Fitting a nanobody to a helical patch on a zinc ribbon protein

A binder for this zinc ribbon domain-containing protein from Micromonospora faces a mixed chemical problem. The site, built from helix and loop, puts greasy side chains next to charged and polar ones. Covering the greasy parts can pay well, but any polar group buried along the way needs a partner to replace the water it loses.

The target sequence: MLRTLLWCGPCDLPMHPNPSRGQRTYKCGQGCRRGALPAEAVEAVTWTAAERRATLAAIRPPYRKSVLEQLLARVVVNSEAPDDLRFIWRT

The starting nanobody: QVQLVESGGGLVQPGGRLRLSCAASGFVDDILVRQWYRQSPGTERELVAAIANLDGLTDYGDSVKGRFTISRDNAKTTVYLEMNSLKPEDTATYYCSAIAIGGEYWGRGTQVTVSS

Here is the predicted structure of the unmutated complex.
Amino acid sequence: MLRTLLWCGPCDLPMHPNPSRGQRTYKCGQGCRRGALPAEAVEAVTWTAAERRATLAAIRPPYRKSVLEQLLARVVVNSEAPDDLRFIWRT
Amino acid sequence: QVQLVESGGGLVQPGGRLRLSCAASGFVDDILVRQWYRQSPGTERELVAAIANLDGLTDYGDSVKGRFTISRDNAKTTVYLEMNSLKPEDTATYYCSAIAIGGEYWGRGTQVTVSS
């Protein structure tokens, strides 16, 4: 869901999908202390933030990614906590 | 602050085809998703088709997949529903909707009747 949006704050680099032992994660390409973030948790936090920011009606899962890409320029990861995120909104 | 107007409904024979249009006006830049829903008397409203504003990603209800196509004009102000191989079960009021920043907007609906 966040493939083009998720950014490692400390490294200033994109984060990438990284399946690990049957779990979906996002990982910084530099192997920094952020490790592999649980994808479902980060995605849920991001979606909740978007719903509040834009006062969204219910949106079916298949188009949530497209909606996020219209609303957000970047989602910046600050730490290993999947809710420690900074959102950079498109206007 | 988004207005939606449907057109193109009518009476058609089984196996026929019909094209619905939904014109949007007002704050159209706030639109995130355009949708078609339908409802027959005594039933719940069901999703027919949807198109995401940014990338044109489409989704369809199972009962119409392969028969109906959602599309839009170049300006993205008008959304169409091409309905092919129509069946009596497709008889319903068809509503267009838009999910936008700040809420959801609905048109008044257009009747589609599929009967011999």
């Amino acid at each position: 869901m966040l493939r083009t949006l998720l950014w490692c704050g400390p490294c200033d680099l994109p984060m990438h999908p990284n399946p690990s032992r049957g779990q979906r994660t996002y990982k910084c390409g530099q192997g920094c202390r952020r490790g592999a973030l649980p994808a479902e948790a980060v995605e849920a936090v991001t979606w909740t933030a978007a719903e509040r920011r834009a006062t969204l009606a219910a949106i079916r899962p298949p188009y949530r990614k497209s909606v996020l890409e219209q609303l957000l320029a970047r989602v910046v990861v600050n730490s290993e906590a999947p809710d420690d995120l900074r959102f950079i909104w498109r206007t | 602050q988004v207005q939606l107007v449907e057109s193109g409904g009518g009476l058609v024979q089984p196996g026929g085809r019909l094209r619905l249009s939904c014109a949007a006006s007002g704050f159209v830049d706030d639109i995130l998703v355009r949708q078609w829903y339908r409802q027959s008397p005594g039933t719940e409203r069901e999703l027919v088709a949807a198109i995401a504003n940014l990338d044109g990603l489409t989704d369809y209800g199972d009962s119409v997949k392969g028969r109906f196509t959602i599309s839009r004009d170049n300006a993205k102000t008008t959304v169409y529903l091409e309905m092919n191989s129509l069946k009596p079960e497709d008889t319903a009021t068809y509503y267009c909707s838009a999910i936008a920043i700040g809420g959801e907007y609905w048109g008044r609906g257009t009747q589609v009747t599929v009967s011999s």

Residues are numbered sequentially along each chain, without an antibody numbering scheme. All structures and binding effects here are model predictions, and none should be taken as an experimental result.

At the start, the nanobody's CDR1 loop laid Leu32 against the target's Val67, Gln70 and Leu71. CDR2 met the target's Arg60, Tyr63, Ser66, Glu69 and Gln70, while CDR3 reached its Ala54, Ile59 and Leu71. Each trial mutated the best design so far and was compared with it.

1. Together, D55E, I101V and G103V were predicted to be strongly unfavorable for binding. In CDR2, Asp55 had hydrogen-bonded to the target's Ser66, close to the like charge of Glu69. In CDR3, Ile101 had rested on the target's Ala54 and Leu71, and Gly103 had grazed Thr55. Shortening Ile101 or stiffening the loop at the glycine may have hurt, but the variant could not be placed reliably, and the starting design stayed.

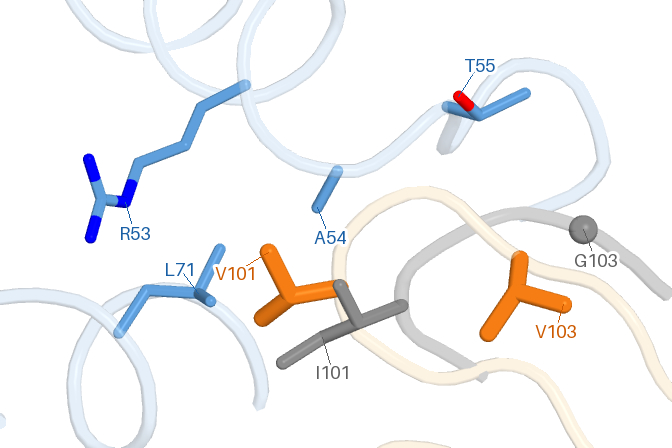
I101V and G103V near the target's Arg53, Ala54, Thr55 and Leu71, with old side chains in gray, new ones in orange and target residues in blue. These views use one predicted model apiece and draw its polar contacts as dashes; some don't hold up in repeat predictions, and the text doesn't count them.

2. Our model suggested that L32H greatly hindered recognition of the target. The nanobody's Leu32 had covered the target's Val67, Gln70 and Leu71, whereas the histidine variant had no dependable binding position. A polar imidazole ring was probably a poor partner for this largely hydrocarbon surface.

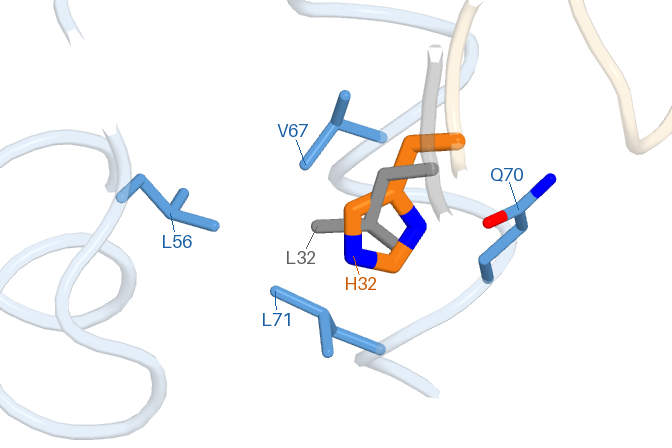
L32H beside the target's Leu56, Val67, Gln70 and Leu71.

3. The predicted effect of L32M on binding was also strongly unfavorable. Methionine kept the position hydrophobic, yet no convincing complex emerged. Greasiness alone was evidently insufficient, and a flexible, unbranched chain may have fitted the target's Val67 and Leu71 less snugly than leucine.

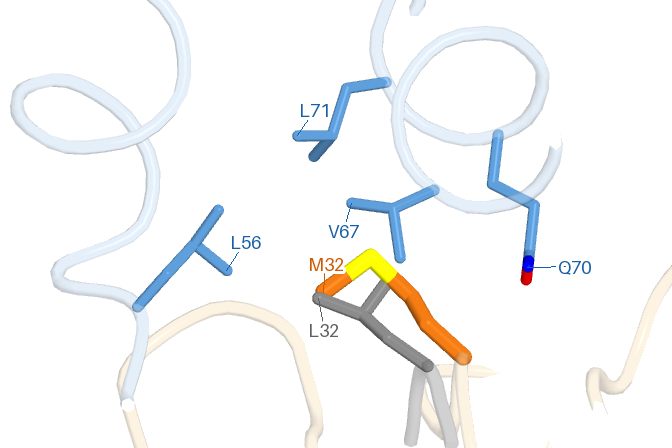
L32M beside the target's Leu56, Val67, Gln70 and Leu71.

4. For L32E, the computed verdict was strongly destabilizing for binding. The model could not settle on a bound arrangement. Taking leucine's place would press a carboxylate against the target's Val67 and Leu71, probably stripping away water with little in return. Leu32 remained in the nanobody.

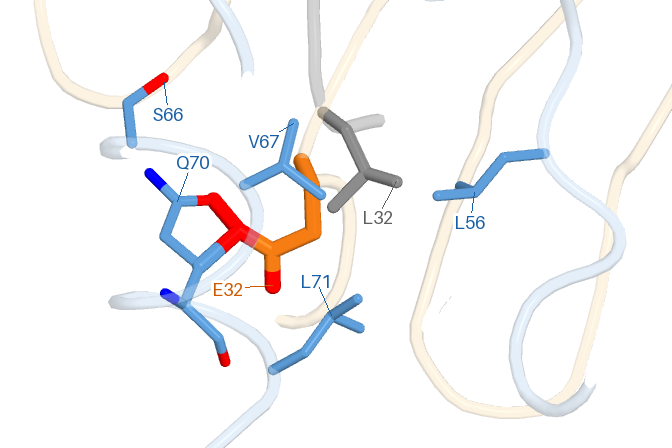
L32E with the target's Leu56, Ser66, Val67, Gln70 and Leu71.

5. Against this target, D29E, I31Y and D59N were jointly predicted to be unfavorable. In CDR1, Asp29 had only brushed the target's Gln70, while the backbone of Ile31 had hydrogen-bonded to it. In CDR2, Asp59 had formed a salt bridge with the target's Arg60 and leaned on Tyr63. Neutral asparagine cannot make that bridge, a plausible cost, though the variant's placement was uncertain and the CDR1 mutations may have contributed. None was kept.

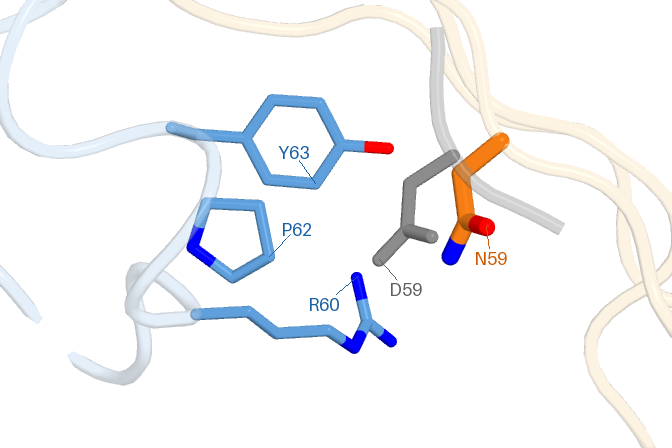
D59N near the target's Arg60, Pro62 and Tyr63.

6. Our model suggested that L32F enhanced recognition of the target. Phenylalanine kept leucine's contacts with the target's Val67, Gln70 and Leu71 and also reached Ala54 and Leu56. Its broad, rigid, nonpolar ring appeared to fill the hydrophobic patch more completely. Elsewhere, the nanobody's Ala52 met the target's Tyr63, Ile99 met Ala58, and the Asp29 backbone bonded to Gln70. In exchange, its Leu47 left Arg60, Ile101 left Leu71, and Asn53 lost a hydrogen bond to Gln70. This became the best design so far.

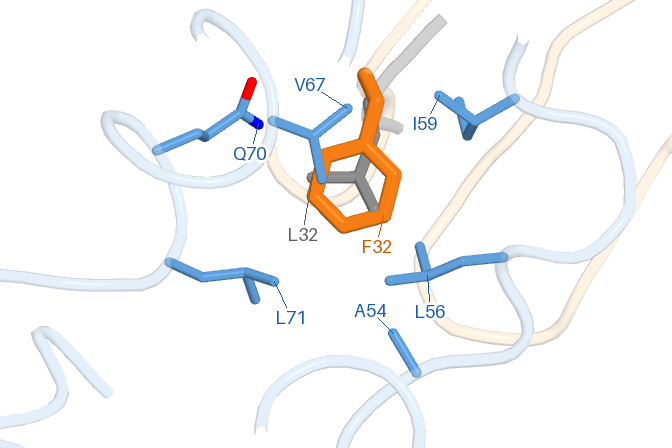
L32F among the target's Ala54, Leu56, Ile59, Val67, Gln70 and Leu71.

7. The combined effect of F32L, L57R and A100S on binding was predicted to be strongly unfavorable. Back as leucine, the nanobody's residue 32 lost the target's Ala54 and Leu56. In CDR2, Arg57 lay on the target's Tyr63 as Leu57 had, and added a hydrogen bond to the backbone of Pro62. Ser100 in CDR3, like the alanine before it, only skimmed the target's Thr55. Some earlier packing returned, but the nanobody's Ala52 and the Asp59 backbone lost their hold on Tyr63. Removing the ring was a likely contributor, and the trio was dropped.

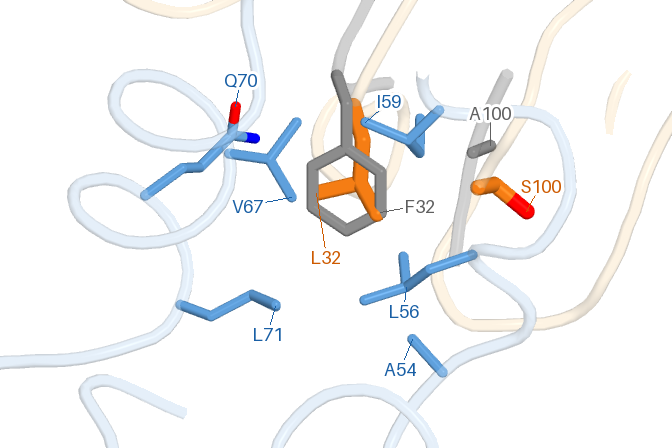
F32L and A100S with the target's Ala54, Leu56, Ile59, Val67, Gln70 and Leu71.

8. With F32L, A52I and A100S, the computed verdict was strongly destabilizing for binding, and no trustworthy complex formed. Besides giving up the ring and repeating the serine, this variant put a branched side chain where CDR2's small Ala52 had sat against the target's Tyr63. Crowding there may have added to the loss. The L32F design stayed in place.

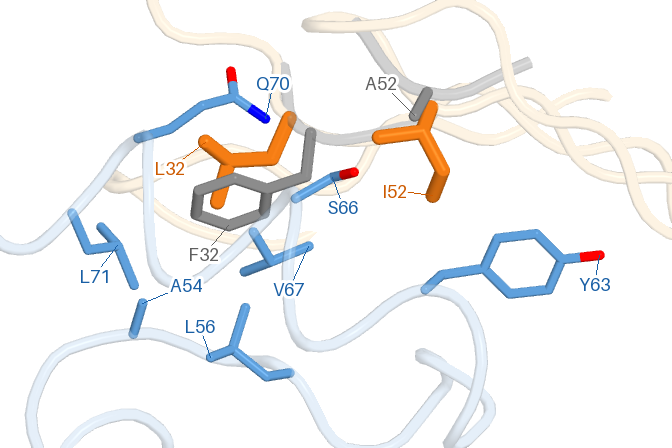
F32L and A52I with the target's Ala54, Leu56, Tyr63, Ser66, Val67, Gln70 and Leu71.

9. As a set, D30H, N53T and E104W were predicted to be highly unfavorable. All sat at the rim, where Asp30 in CDR1 and Asn53 in CDR2 had grazed the target's Gln70, and Glu104 in CDR3 had grazed Ala58. Such faint contacts did not explain the loss, and the variant had no reliable fit to inspect. It was set aside.

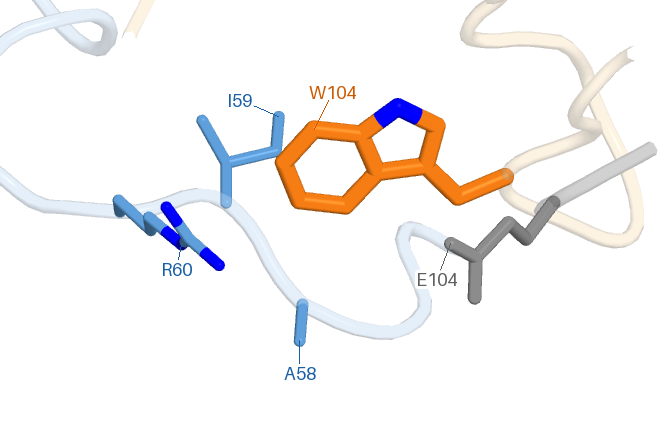
E104W near the target's Ala58, Ile59 and Arg60.

10. Our model suggested that A100K severely hindered recognition of the target. The nanobody's Ala100 had hardly met the target's Thr55, and the lysine variant could not be positioned with confidence. Direct contacts gave no explanation, although a long, charged side chain might have disturbed CDR3 between Ile99 and Ile101, both of which packed on the target. Alanine stayed.

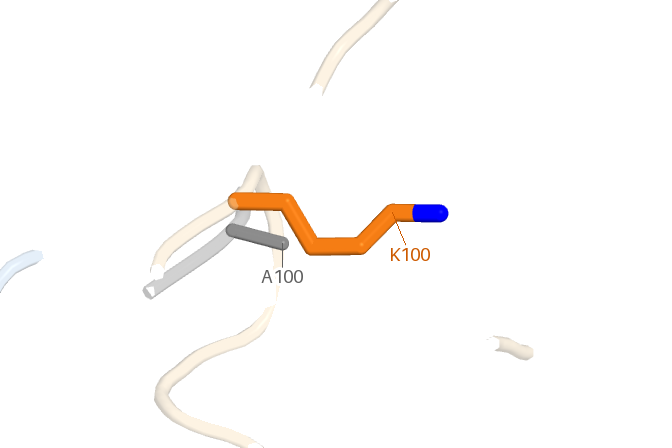
A100K, with no target residue close enough to be drawn.

11. The predicted effect of V33L, L54G and D59N on binding was strongly unfavorable, leaving no credible bound structure. Val33 in CDR1 had pressed on the target's Tyr63, and Leu54 in CDR2 on Glu69. The nanobody's Asp59 had engaged both Arg60 and Tyr63. Extra bulk at 33, a missing side chain at 54 and a lost charge at 59 could each have mattered, and all were discarded.

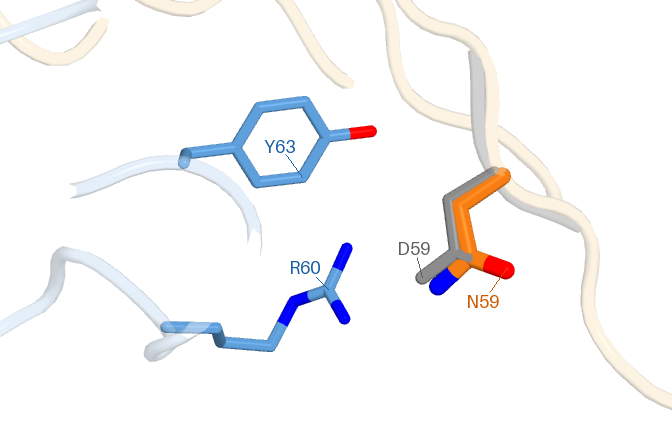
D59N near the target's Arg60 and Tyr63, with the variant laid onto the earlier design's pose.

12. For L54H, L57P and G102T, the computed verdict was stabilizing for binding. Where the nanobody's Leu54 had rested on the target's Glu69, His54 packed on Gln70 and hydrogen-bonded to it, a sensible pairing of polar groups. Pro57 kept the contact with the target's Tyr63 and may have steadied CDR2, while Thr102 in CDR3 stayed at the fringe near Thr55. The nanobody's Phe32 now also reached Ile59, and Asp59 gained a further hydrogen bond to Tyr63. Its Asp55 bonded to Ser66 through the backbone and escaped the like charge of Glu69. No single mutation could be credited, and all three were carried forward.

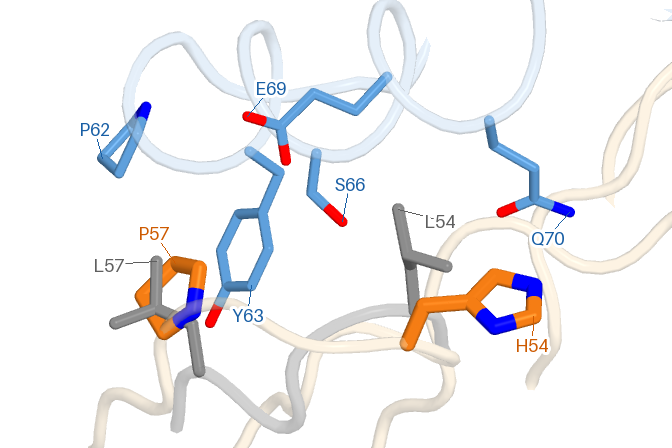
L54H and L57P with the target's Pro62, Tyr63, Ser66, Glu69 and Gln70.

13. Taken together, D30I, I51R and D55E were predicted to be favorable. Ile30 in CDR1 lightly touched the target's Gln70, as aspartate had, and also Thr91. Arg51 in CDR2 was as marginal to the target's Tyr63 as isoleucine had been. The nanobody's Glu55 only brushed Ser66 and Glu69, giving up the backbone bond to Ser66, and the backbones of Asp29 and Ile31 lost their bonds to Gln70. These contacts did not account for the gain, but the variant became the best design so far.

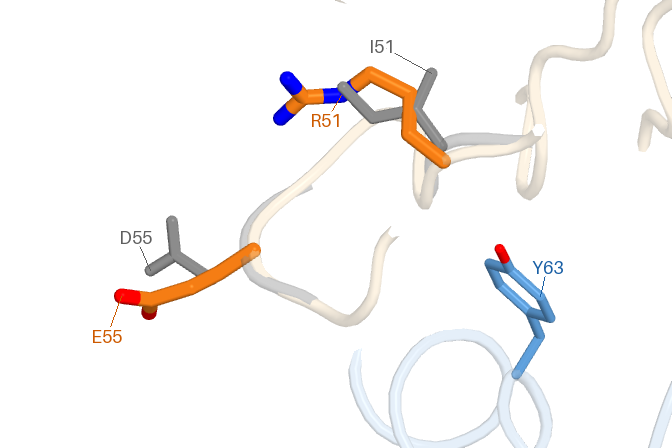
D55E and I51R with the target's Tyr63.

14. Our model suggested that F32L, P57L and I101V greatly hindered recognition of the target. The nanobody's Leu32 held only the target's Val67 and Gln70, abandoning Ala54, Leu56, Ile59 and Leu71. Its Leu57 still lay on Tyr63, and Val101 preserved both the packing on Ala54 and a backbone-to-backbone hydrogen bond with Thr55. Its Glu55 gained a bond to Ser66 but approached the negative charge of Glu69. The shrunken footprint at 32 was the most visible cost, though not isolated here, and the variant was dropped.

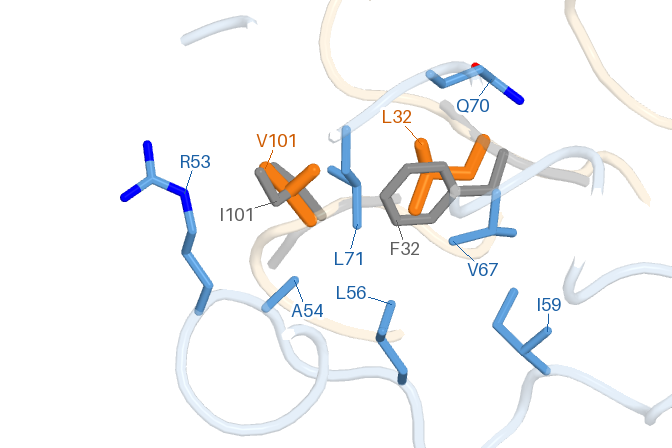
F32L and I101V with the target's Arg53, Ala54, Leu56, Ile59, Val67, Gln70 and Leu71.

15. The joint effect of F32W, R51Q and E55L on binding was predicted to be strongly unfavorable. The nanobody's Arg51 and Glu55 had been peripheral, whereas Phe32 had spanned the hydrophobic patch. Tryptophan's double ring may have been too large for that space, but without a dependable structure this remained a guess. Nothing was retained.

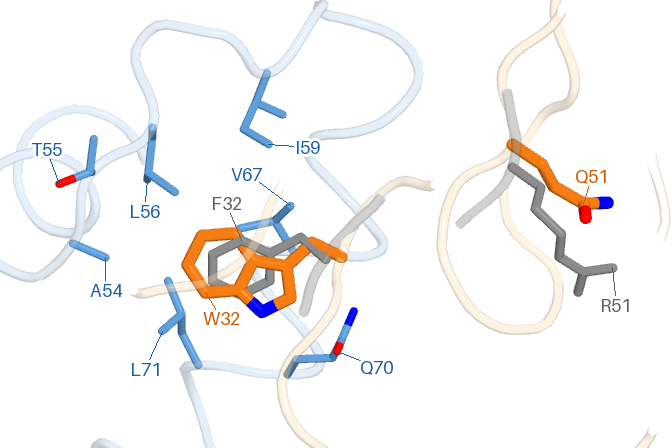
F32W and R51Q with the target's Ala54, Thr55, Leu56, Ile59, Val67, Gln70 and Leu71.

16. For F32P, I99A and A100S, the computed verdict was strongly destabilizing for binding, with no clear bound arrangement. Proline lacks phenylalanine's reach and constrains the backbone. In CDR3, alanine trimmed away the bulk that Ile99 had laid on the target's Ala58 and Ile59, next door to the marginal position 100. Losing hydrophobic surface in both loops probably hurt, and the set was discarded.

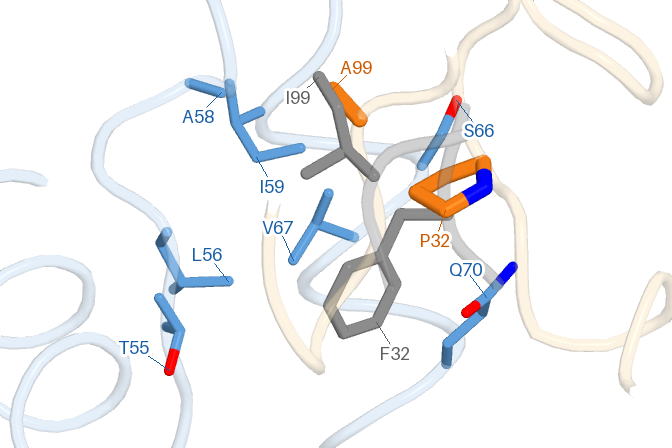
F32P and I99A with the target's Thr55, Leu56, Ala58, Ile59, Ser66, Val67 and Gln70.

17. In combination, H54I, D59S and G103Y were predicted to be highly unfavorable. Isoleucine could not reproduce the hydrogen bond from the nanobody's His54 to the target's Gln70, nor serine the salt bridge from Asp59 to Arg60. Tyrosine added bulk where Gly103 had skimmed the target's Thr55. The model found no secure placement to distinguish these explanations, and the best design so far stood.

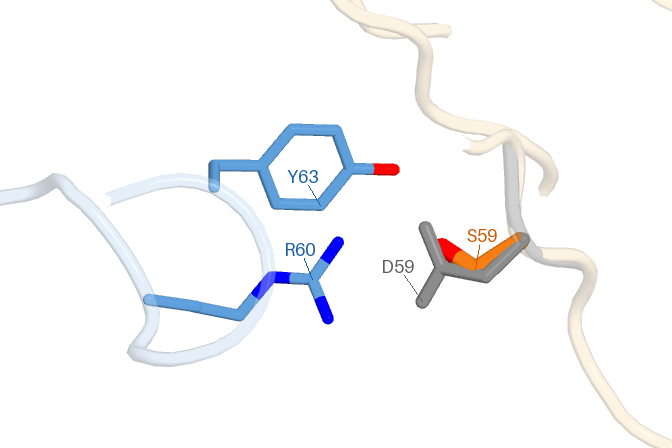
D59S near the target's Arg60 and Tyr63, with the variant laid onto the earlier design's pose.

18. Our model suggested that F32Y, H54N and I101Y severely hindered recognition of the target. The nanobody's Tyr32 kept the target's Leu56, Val67 and Gln70 but lost Ala54, Ile59 and Leu71. Its Asn54 still packed on Gln70, with the hydrogen bond moving to Ser66. Its Tyr101 kept the old contacts, added packing on Arg53 and Leu71, and bonded to the Arg53 backbone. Those additions did not rescue the variant, perhaps because the hydroxyl at 32 suited the greasy patch poorly or the two tyrosines competed for room.

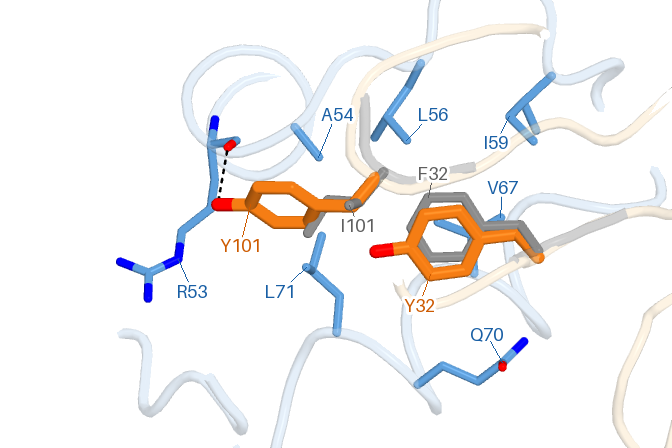
F32Y and I101Y with the target's Arg53, Ala54, Leu56, Ile59, Val67, Gln70 and Leu71.

The best design overall came from trial 13 and carried D30I, L32F, I51R, L54H, D55E, L57P and G102T. It was predicted to bind far better than the starting nanobody, with a confidently modelled interface.

Its sequence: QVQLVESGGGLVQPGGRLRLSCAASGFVDIIFVRQWYRQSPGTERELVAARANHEGPTDYGDSVKGRFTISRDNAKTTVYLEMNSLKPEDTATYYCSAIAITGEYWGRGTQVTVSS

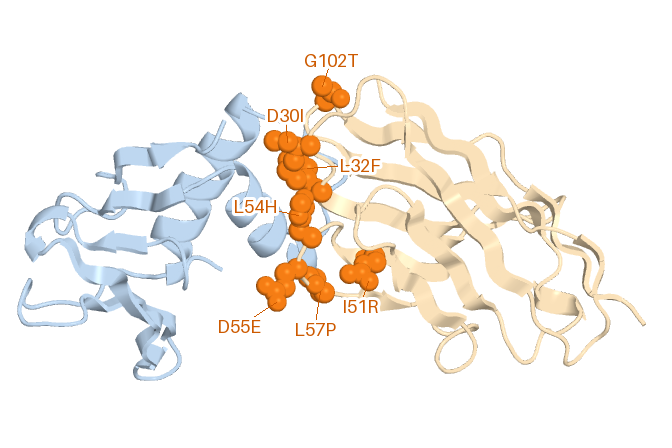
The final complex, with the target in pale blue, the nanobody in pale orange and side chains that differ from the start as orange spheres.

So what does this target want? Most clearly, the predictions favor phenylalanine at binder position 32, spread across the target's Ala54, Leu56, Ile59, Val67, Gln70 and Leu71. In CDR3, they favor keeping hydrophobic Ile99 on the target's Ala58 and Ile59, and Ile101 on Ala54 with its backbone bonded to Thr55. They also favor surrounding the target's Tyr63 with the binder's compact Val33, Ala50, Ala52 and Pro57. For polar partners, they favor an acidic Asp59 that engages the target's Arg60 and Tyr63, and a hydrogen-bonding His54 at Gln70. Support for these other positions is less direct, coming from modelled contacts and grouped mutations.

The predictions argue against histidine, methionine or glutamate at binder position 32, and against lysine at 100. More tentatively, they discourage tryptophan, tyrosine or proline at 32, removing the charge at 59, and treating lightly contacting rim positions as free to change.